Shaping a nanobody around a phenylalanine on an AraC-type protein

A phenylalanine on one of the target's helices sits at the heart of this site, with a lysine beside it and aliphatic side chains nearby. The target is an AraC-type DNA-binding protein from Paenibacillus, possibly just one domain of it, and the binder is a 117-residue nanobody. All structures and effects on binding here come from prediction, so treat them as presumably reasonable guesses, not measurements.

Target sequence: MLMTLMRETGLLQEESASVPGGNVPESPAMLRAKKYLDHHYKDRITLDTLQDISGISKFHLIRMFTETYHLAPHAYQNLLRINYAKEQLLQGKTSADVAAESGFYDQSHFTRAFAGCVGTTPLRYAKAASS

Starting nanobody: QVQLQESGGGLVEAGGSLRLSCLGSGLISSLYDVGWFRQAPGKEREFVASISRSGSSTNYADSVKGRFTISRDNAKNTVYLQMSSLKPEDTAVYYCAGINPYSELVWGQGTQVTVSS

Here is the predicted structure of the unmutated complex.
Amino acid sequence: MLMTLMRETGLLQEESASVPGGNVPESPAMLRAKKYLDHHYKDRITLDTLQDISGISKFHLIRMFTETYHLAPHAYQNLLRINYAKEQLLQGKTSADVAAESGFYDQSHFTRAFAGCVGTTPLRYAKAASS
Amino acid sequence: QVQLQESGGGLVEAGGSLRLSCLGSGLISSLYDVGWFRQAPGKEREFVASISRSGSSTNYADSVKGRFTISRDNAKNTVYLQMSSLKPEDTAVYYCAGINPYSELVWGQGTQVTVSS
């Protein structure tokens, strides 16, 4: 749902760094927050942690992150989790294993998030890729 | 899902006072931080003040320090902005905003404050 909307608007991460739409330049604070998410996305990450890393308030962090990357920090984290999940499913891992390894609370939450972002279930995605 | 509704705006003479209220339609205590922003015509929406979930931590923009006070009454499901010593440059639409557990901003509809000289 949220990931599908972000994908439909064309405001996903991979478009912003090279060909930015709605371009707020990456500040050092935003880069620190993004880098932390890039390396720790499988863990629970709080706004207090991102505030400490970036050195700016929670409201400012969310506003600037969304302006810079076109996703709220939690939405960006879930995108990273789903992208990792896609890679693991292509390697033949089960949906249950992939959900856990991607940092999702349970398989139900994973399936909903994956379908919302990718447009199909983890099972169907894995099946299509193996043919 | 918390929805926010502002009230208390209006016309006031310079030097006057107003109290804005931000009422939540769900439990406002489910939001982490709650704050006030304002947008003057032709300008970007700017931060005014914020208050933590517990109410123990507040932040203010430099332009309003000493004149505005943010407070939170979770029992009444409301966040307040007490504005004193109002100036014409405080004229704006004031928005209440909260941070939900998904790190998304939840916005109210806004209330107009107009300060006449």
């Amino acid at each position: 749902m949220l990931m599908t909307l972000m994908r439909e608007t064309g405001l996903l991460q991979e478009e912003s760094a090279s060909v930015p739409g709605g371009n707020v330049p990456e500040s050092p604070a935003m880069l620190r927050a993004k880098k932390y998410l890039d390396h720790h996305y499988k863990d629970r990450i709080t706004l207090d942690t991102l505030q400490d890393i970036s050195g700016i308030s929670k409201f400012h962090l969310i506003r600037m992150f969304t302006e810079t990357y076109h996703l709220a920090p939690h939405a960006y984290q879930n995108l990273l989790r789903i992208n990792y999940a896609k890679e693991q499913l292509l390697q033949g891992k089960t949906s249950a294993d992939v959900a856990a390894e991607s940092g999702f609370y349970d398989q139900s939450h994973f399936t909903r998030a994956f379908a919302g972002c990718v447009g199909t279930t983890p099972l169907r995605y894995a099946k299509a890729a193996s043919s | 899902q918390v929805q926010l509704q502002e009230s208390g705006g209006g016309l006031v003479e310079a030097g006057g006072s107003l109290r804005l209220s931000c009422l939540g339609s769900g439990l406002i205590s489910s939001l982490y931080d709650v704050g006030w922003f304002r947008q003057a015509p032709g300008k970007e929406r700017e931060f005014v003040a914020s208050i933590s979930r517990s109410g123990s931590s507040t932040n203010y923009a430099d332009s309003v320090k000493g004149r505005f006070t943010i407070s939170r009454d979770n029992a009444k499901n409301t966040v307040y902005l007490q504005m004193s010593s109002l100036k014409p440059e405080d004229t704006a639409v004031y928005y209440c905003a909260g941070i939900n557990p998904y790190s998304e901003l939840v916005w109210g509809q806004g209330t107009q404050v107009t300060v006449s000289s």

Numbering runs sequentially along each chain, not by an antibody scheme. In the starting model, the target's Phe59 is surrounded by the nanobody's Asp33 (CDR1), Phe37 (framework), Ser50 (CDR2), and Ile99 and Leu105 (CDR3). Asp33 also forms a salt bridge with target Lys58, while Tyr102 and Ser103 in CDR3 meet target His74 and Leu47, respectively. Every substitution is in the nanobody, and each variant is compared with the baseline, the best design so far, which is initially the starting sequence.

Ile99Val comes out behind in the prediction. The original isoleucine lies against target Lys58, Phe59 and Ile62, whereas the valine variant cannot be placed on the target with confidence. Valine keeps the branched shape but is one carbon shorter, so it probably fills this space less well.

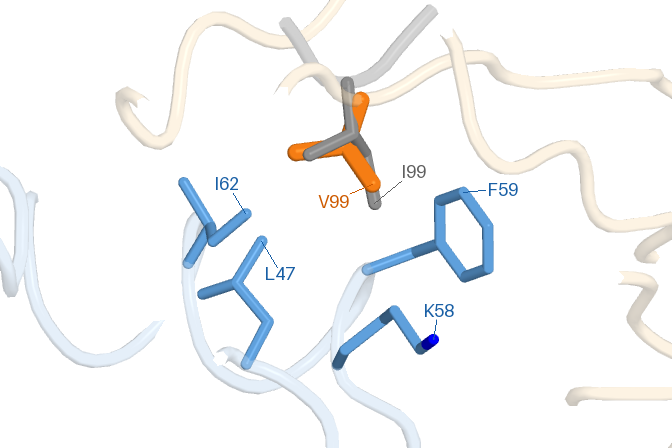
Ile99Val with target Leu47, Lys58, Phe59 and Ile62, showing the old side chain in gray, the new one in orange and the target's residues in blue. Dashes in these pictures mark polar contacts in a single prediction; the description keeps to bonds found in a majority of the models.

Ala97Tyr gives a large predicted loss. This alanine, at the base of CDR3, only grazes target Phe59, and with tyrosine there is no reliable model of the complex. A light contact need not mean spare room: the new ring may compete for the space Phe59 occupies.

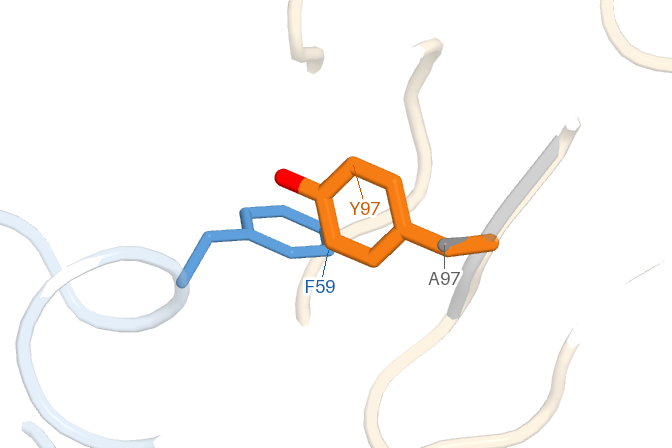
Ala97Tyr, overlaid on the baseline pose, with target Phe59.

For Gly35Ile, the predicted effect is strongly negative. Gly35 in CDR1 is also just within reach of target Phe59, and the variant has no trustworthy docking. My reading is that the absence of a side chain leaves a hollow for the ring, which isoleucine would obstruct.

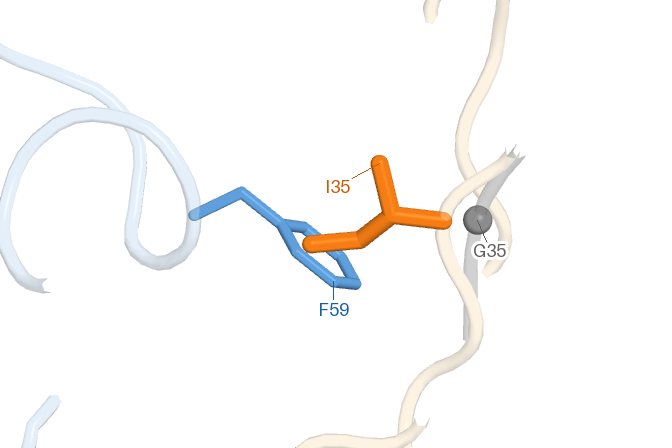
Gly35Ile, overlaid on the baseline pose, with target Phe59.

Ala97Ile is a predicted loss. The alanine's faint contact with target Phe59 gives way to an uncertain binding arrangement. Isoleucine is less costly than tyrosine, consistent with its smaller size, but it still seems too bulky here.

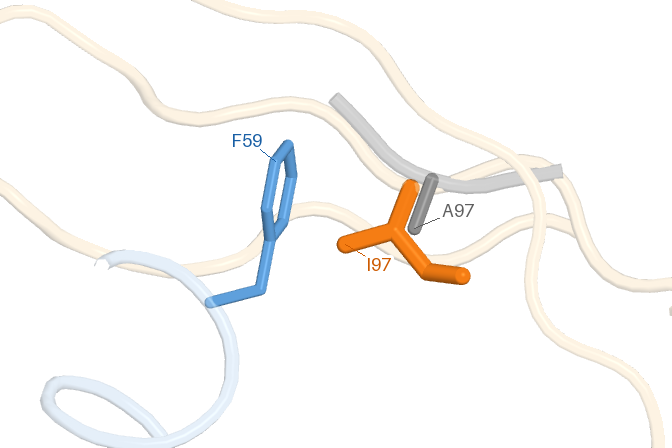
Ala97Ile with target Phe59.

Gly35Met falls far behind in the prediction. Methionine is unbranched and flexible, yet putting it in place of the glycine next to target Phe59 also leaves the complex unresolved. With two differently shaped side chains faring so poorly, volume is the likely problem.

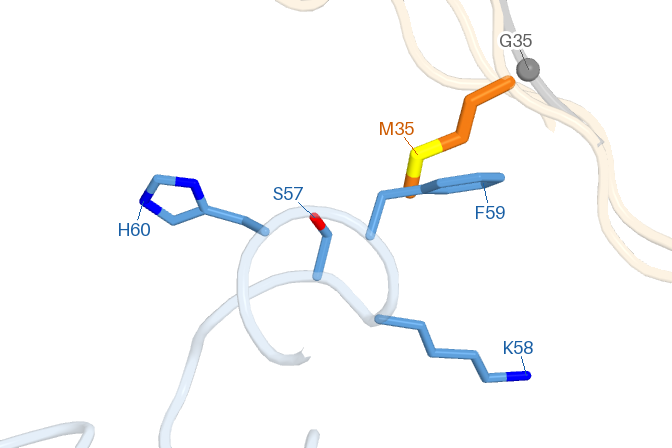
Gly35Met, overlaid on the baseline pose, with target Ser57, Lys58, Phe59 and His60.

Asp33Trp produces a large predicted loss. The aspartate both pairs with target Lys58 and touches Phe59, and the tryptophan variant finds no convincing orientation. It removes a complementary charge and adds a big ring system at once, so either change could be responsible.

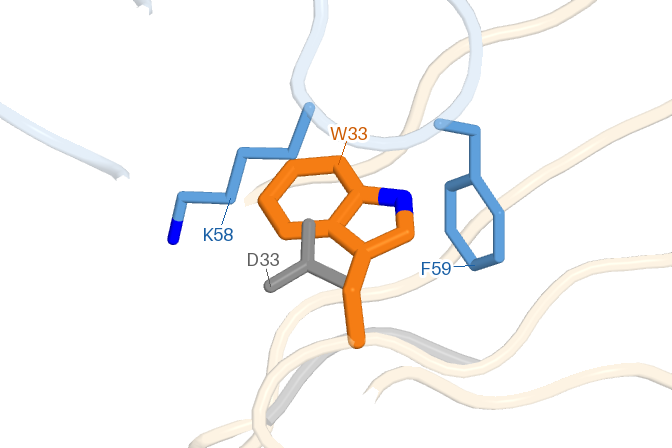
Asp33Trp, overlaid on the baseline pose, with target Lys58 and Phe59.

With Ala97Met, the predicted effect is negative. Where alanine lightly brushes target Phe59, methionine leaves the nanobody without a dependable placement. Aromatic, branched and flexible replacements all trail alanine, which suggests that this position needs to stay small.

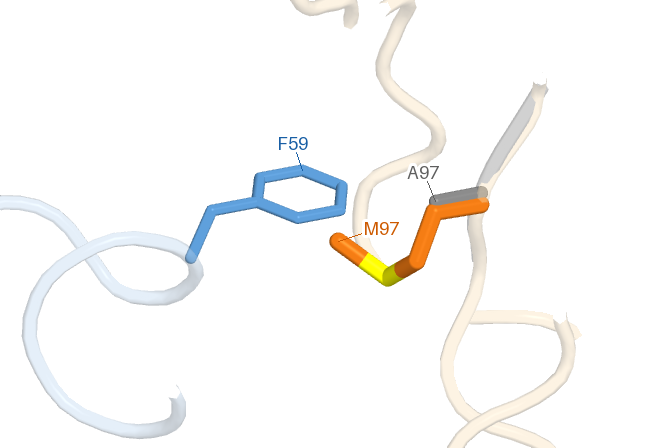
Ala97Met, overlaid on the baseline pose, with target Phe59.

Tyr102Ile comes out behind in the prediction. The tyrosine rests against target His74, but the isoleucine model is too uncertain to assign contacts. A shorter side chain that branches near the backbone may reach the histidine poorly or alter the CDR3 loop.

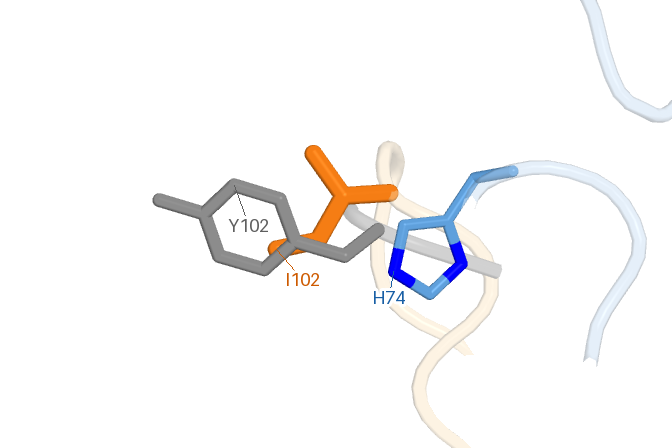
Tyr102Ile with target His74.

Ser103His brings a large predicted gain. Serine contacts only target Leu47. Histidine keeps that contact, extends to Ile62, Pro73 and His74, and forms a hydrogen bond to the backbone of His74. The nanobody's Ile99 now reaches Leu47 as well. The imidazole ring plausibly suits this spot because it offers a flat face to nonpolar side chains and a polar edge to the backbone. This variant becomes the baseline.

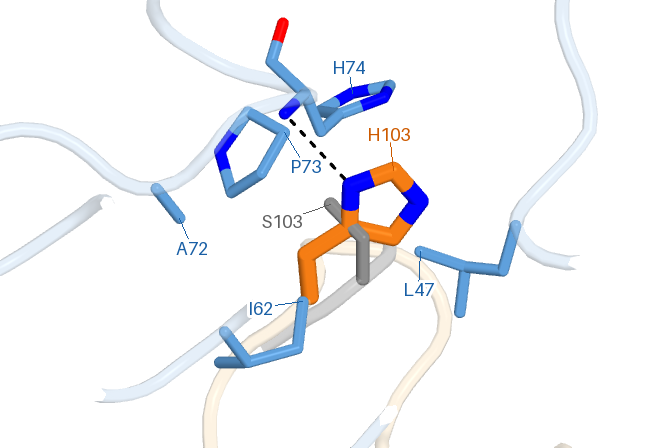
Ser103His with target Leu47, Ile62, Ala72, Pro73 and His74.

Tyr102Met is roughly neutral in the prediction. Methionine lies against target His74 as tyrosine does, so an aromatic ring appears dispensable, at least with His103 present. A long, flexible side chain may supply enough of the same surface. The baseline keeps Tyr102.

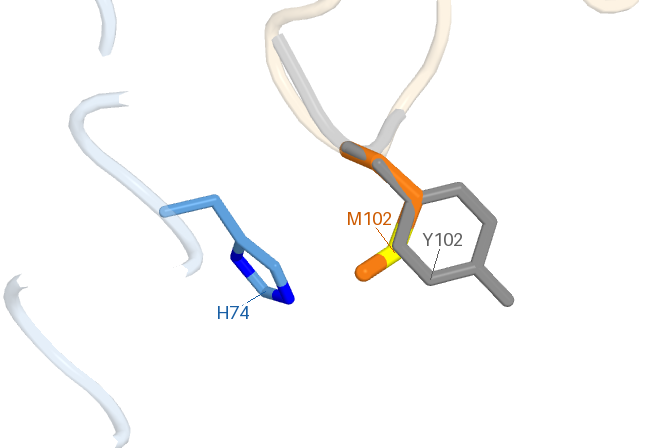
Tyr102Met with target His74.

Leu105Arg has a negative predicted effect. Leucine touches target Phe59 and Ile62. Arginine retains Phe59, loses Ile62 and comes up against target Arg63, bringing two positive charges close together. Both that repulsion and the lost hydrophobic contact probably contribute.

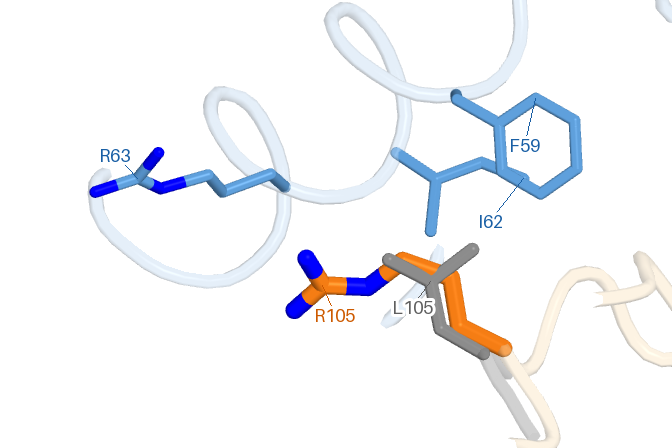
Leu105Arg with target Phe59, Ile62 and Arg63.

Leu105Phe ends up far behind in the prediction. Leucine's contacts with target Phe59 and Ile62 are replaced by a complex that cannot be modelled with confidence. Hydrophobicity alone is evidently not enough, and the wide, rigid ring may not fit.

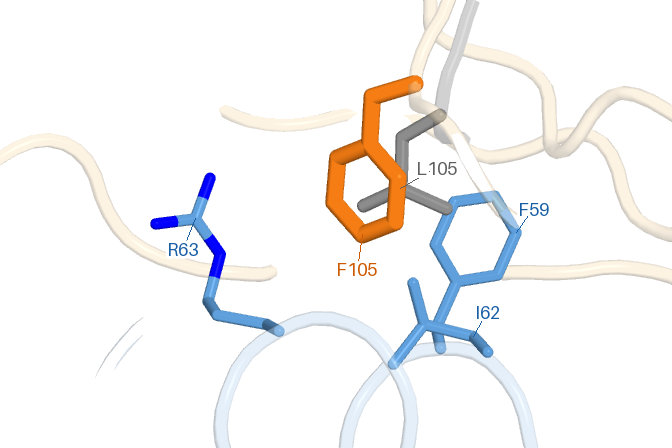
Leu105Phe with target Phe59, Ile62 and Arg63.

Leu105Ile comes out ahead in the prediction. Isoleucine meets the same target residues as leucine, Phe59 and Ile62, so the contacts do not explain the difference. Moving the branch closer to the backbone might improve the fit or favor the local extended conformation. The baseline is now Ser103His/Leu105Ile.

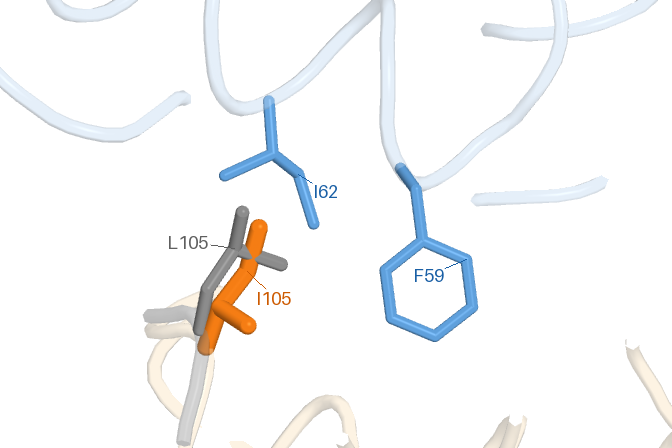
Leu105Ile with target Phe59 and Ile62.

Ile99Leu is a predicted loss. Leucine holds on to target Lys58, Phe59 and Ile62 but gives up Leu47. New contacts elsewhere, from the nanobody's Ala97 to Phe59 and Ile105 to Arg63, do not compensate. Since both valine and leucine trail it, isoleucine's particular combination of length and branching seems to matter here.

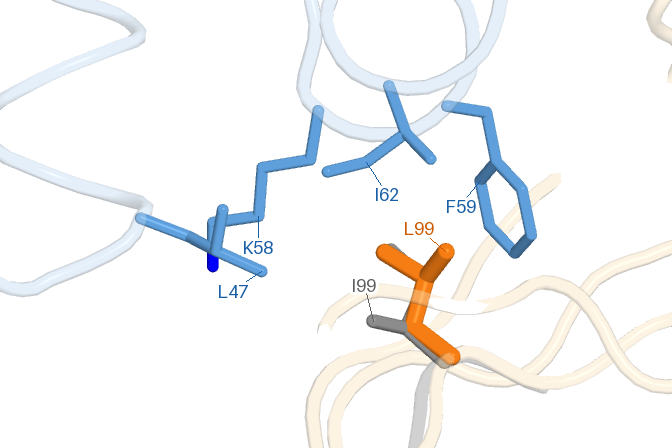
Ile99Leu with target Leu47, Lys58, Phe59 and Ile62.

Gly98Lys leaves the prediction essentially unchanged. Like the glycine, this CDR3 lysine makes only glancing contact with target Phe59, so its side chain presumably stays clear of the crowded center. Elsewhere, the nanobody's Phe37 gains a contact with target Arg63, its Arg45 makes a backbone hydrogen bond to that arginine, and its Phe47 meets target His60, while Asp33 loses touch with Phe59. These shifts bring no net predicted benefit, and Gly98 stays.

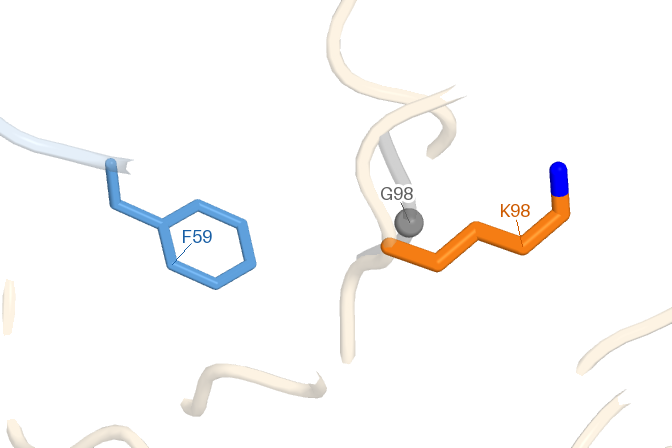
Gly98Lys with target Phe59.

For Tyr102Pro, the predicted loss is large. The baseline has tyrosine against target His74, while the proline variant yields no credible bound structure. Proline has little reach and restricts the backbone right beside His103, so it may distort the loop. That fits the tolerance for flexible methionine and the loss with the more constrained isoleucine.

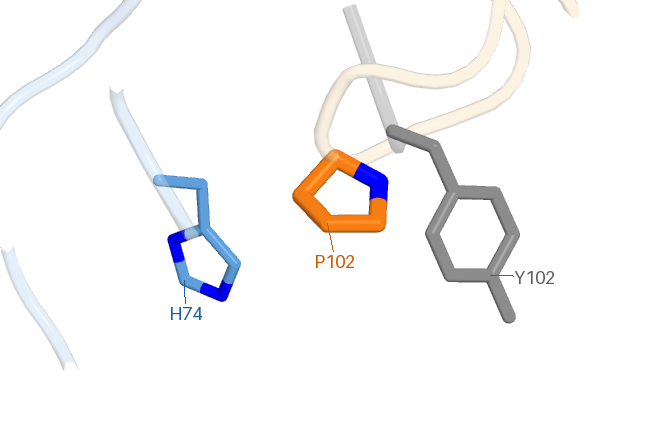
Tyr102Pro with target His74.

Tyr32Asp has a positive predicted effect. This CDR1 tyrosine scarcely reaches target Leu47, whereas aspartate contacts both Leu47 and Lys58 and forms a salt bridge with the lysine. Lys58 now has acidic partners in Asp32 and Asp33, which is the likeliest source of the gain. The nanobody's Ala97 also closes on target Phe59 and Ile105 on Arg63, while Ile99 loses Leu47. Those same shifts accompany Ile99Leu, so they are unlikely to explain the outcome alone. Asp32 joins the baseline.

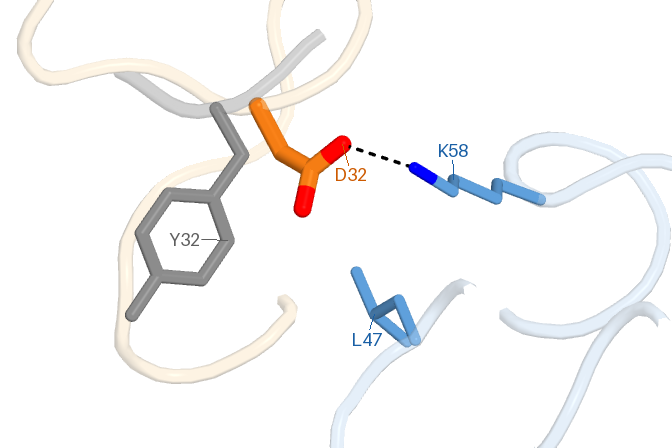
Tyr32Asp with target Leu47 and Lys58.

The best design overall is Tyr32Asp/Ser103His/Leu105Ile. It comes out far ahead of the starting nanobody in the prediction, and its interface is modelled with confidence.

Final nanobody: QVQLQESGGGLVEAGGSLRLSCLGSGLISSLDDVGWFRQAPGKEREFVASISRSGSSTNYADSVKGRFTISRDNAKNTVYLQMSSLKPEDTAVYYCAGINPYHEIVWGQGTQVTVSS

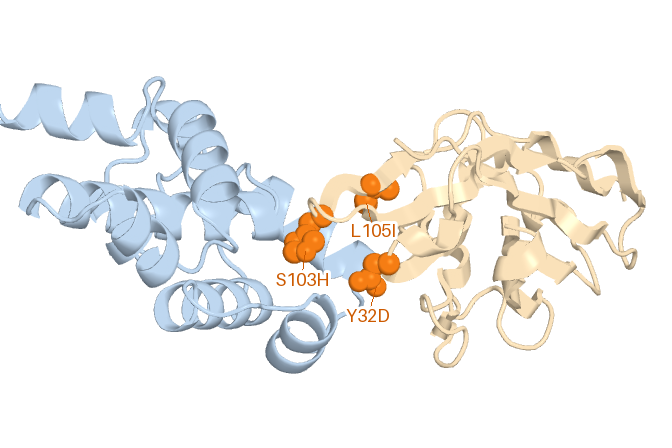
The final complex, with the target in pale blue, the nanobody in pale orange and the side chains that differ from the start as orange spheres.

For this target, the predictions favor a close-fitting pocket around Phe59, lined by the nanobody's Asp33, Phe37, Ser50, Ala97, Ile99 and Ile105. Isoleucine is the preferred side chain among those tried at 99 and 105, both of which also cover target Ile62, while glycine at 35 and alanine at 97 appear to leave the ring the room it needs. Beside the pocket, they favor aspartates at 32 and 33 facing target Lys58, and a histidine at 103 that spans target Leu47, Ile62, Pro73 and His74 and hydrogen-bonds to the backbone. Position 102 accepts tyrosine or methionine against target His74, and 98 tolerates lysine.

The predictions argue against added bulk at 35 or 97, tryptophan at 33, valine or leucine at 99, and isoleucine or proline at 102. At 105, they favor keeping the side chain aliphatic, avoiding both a phenyl ring and a positive charge next to target Arg63.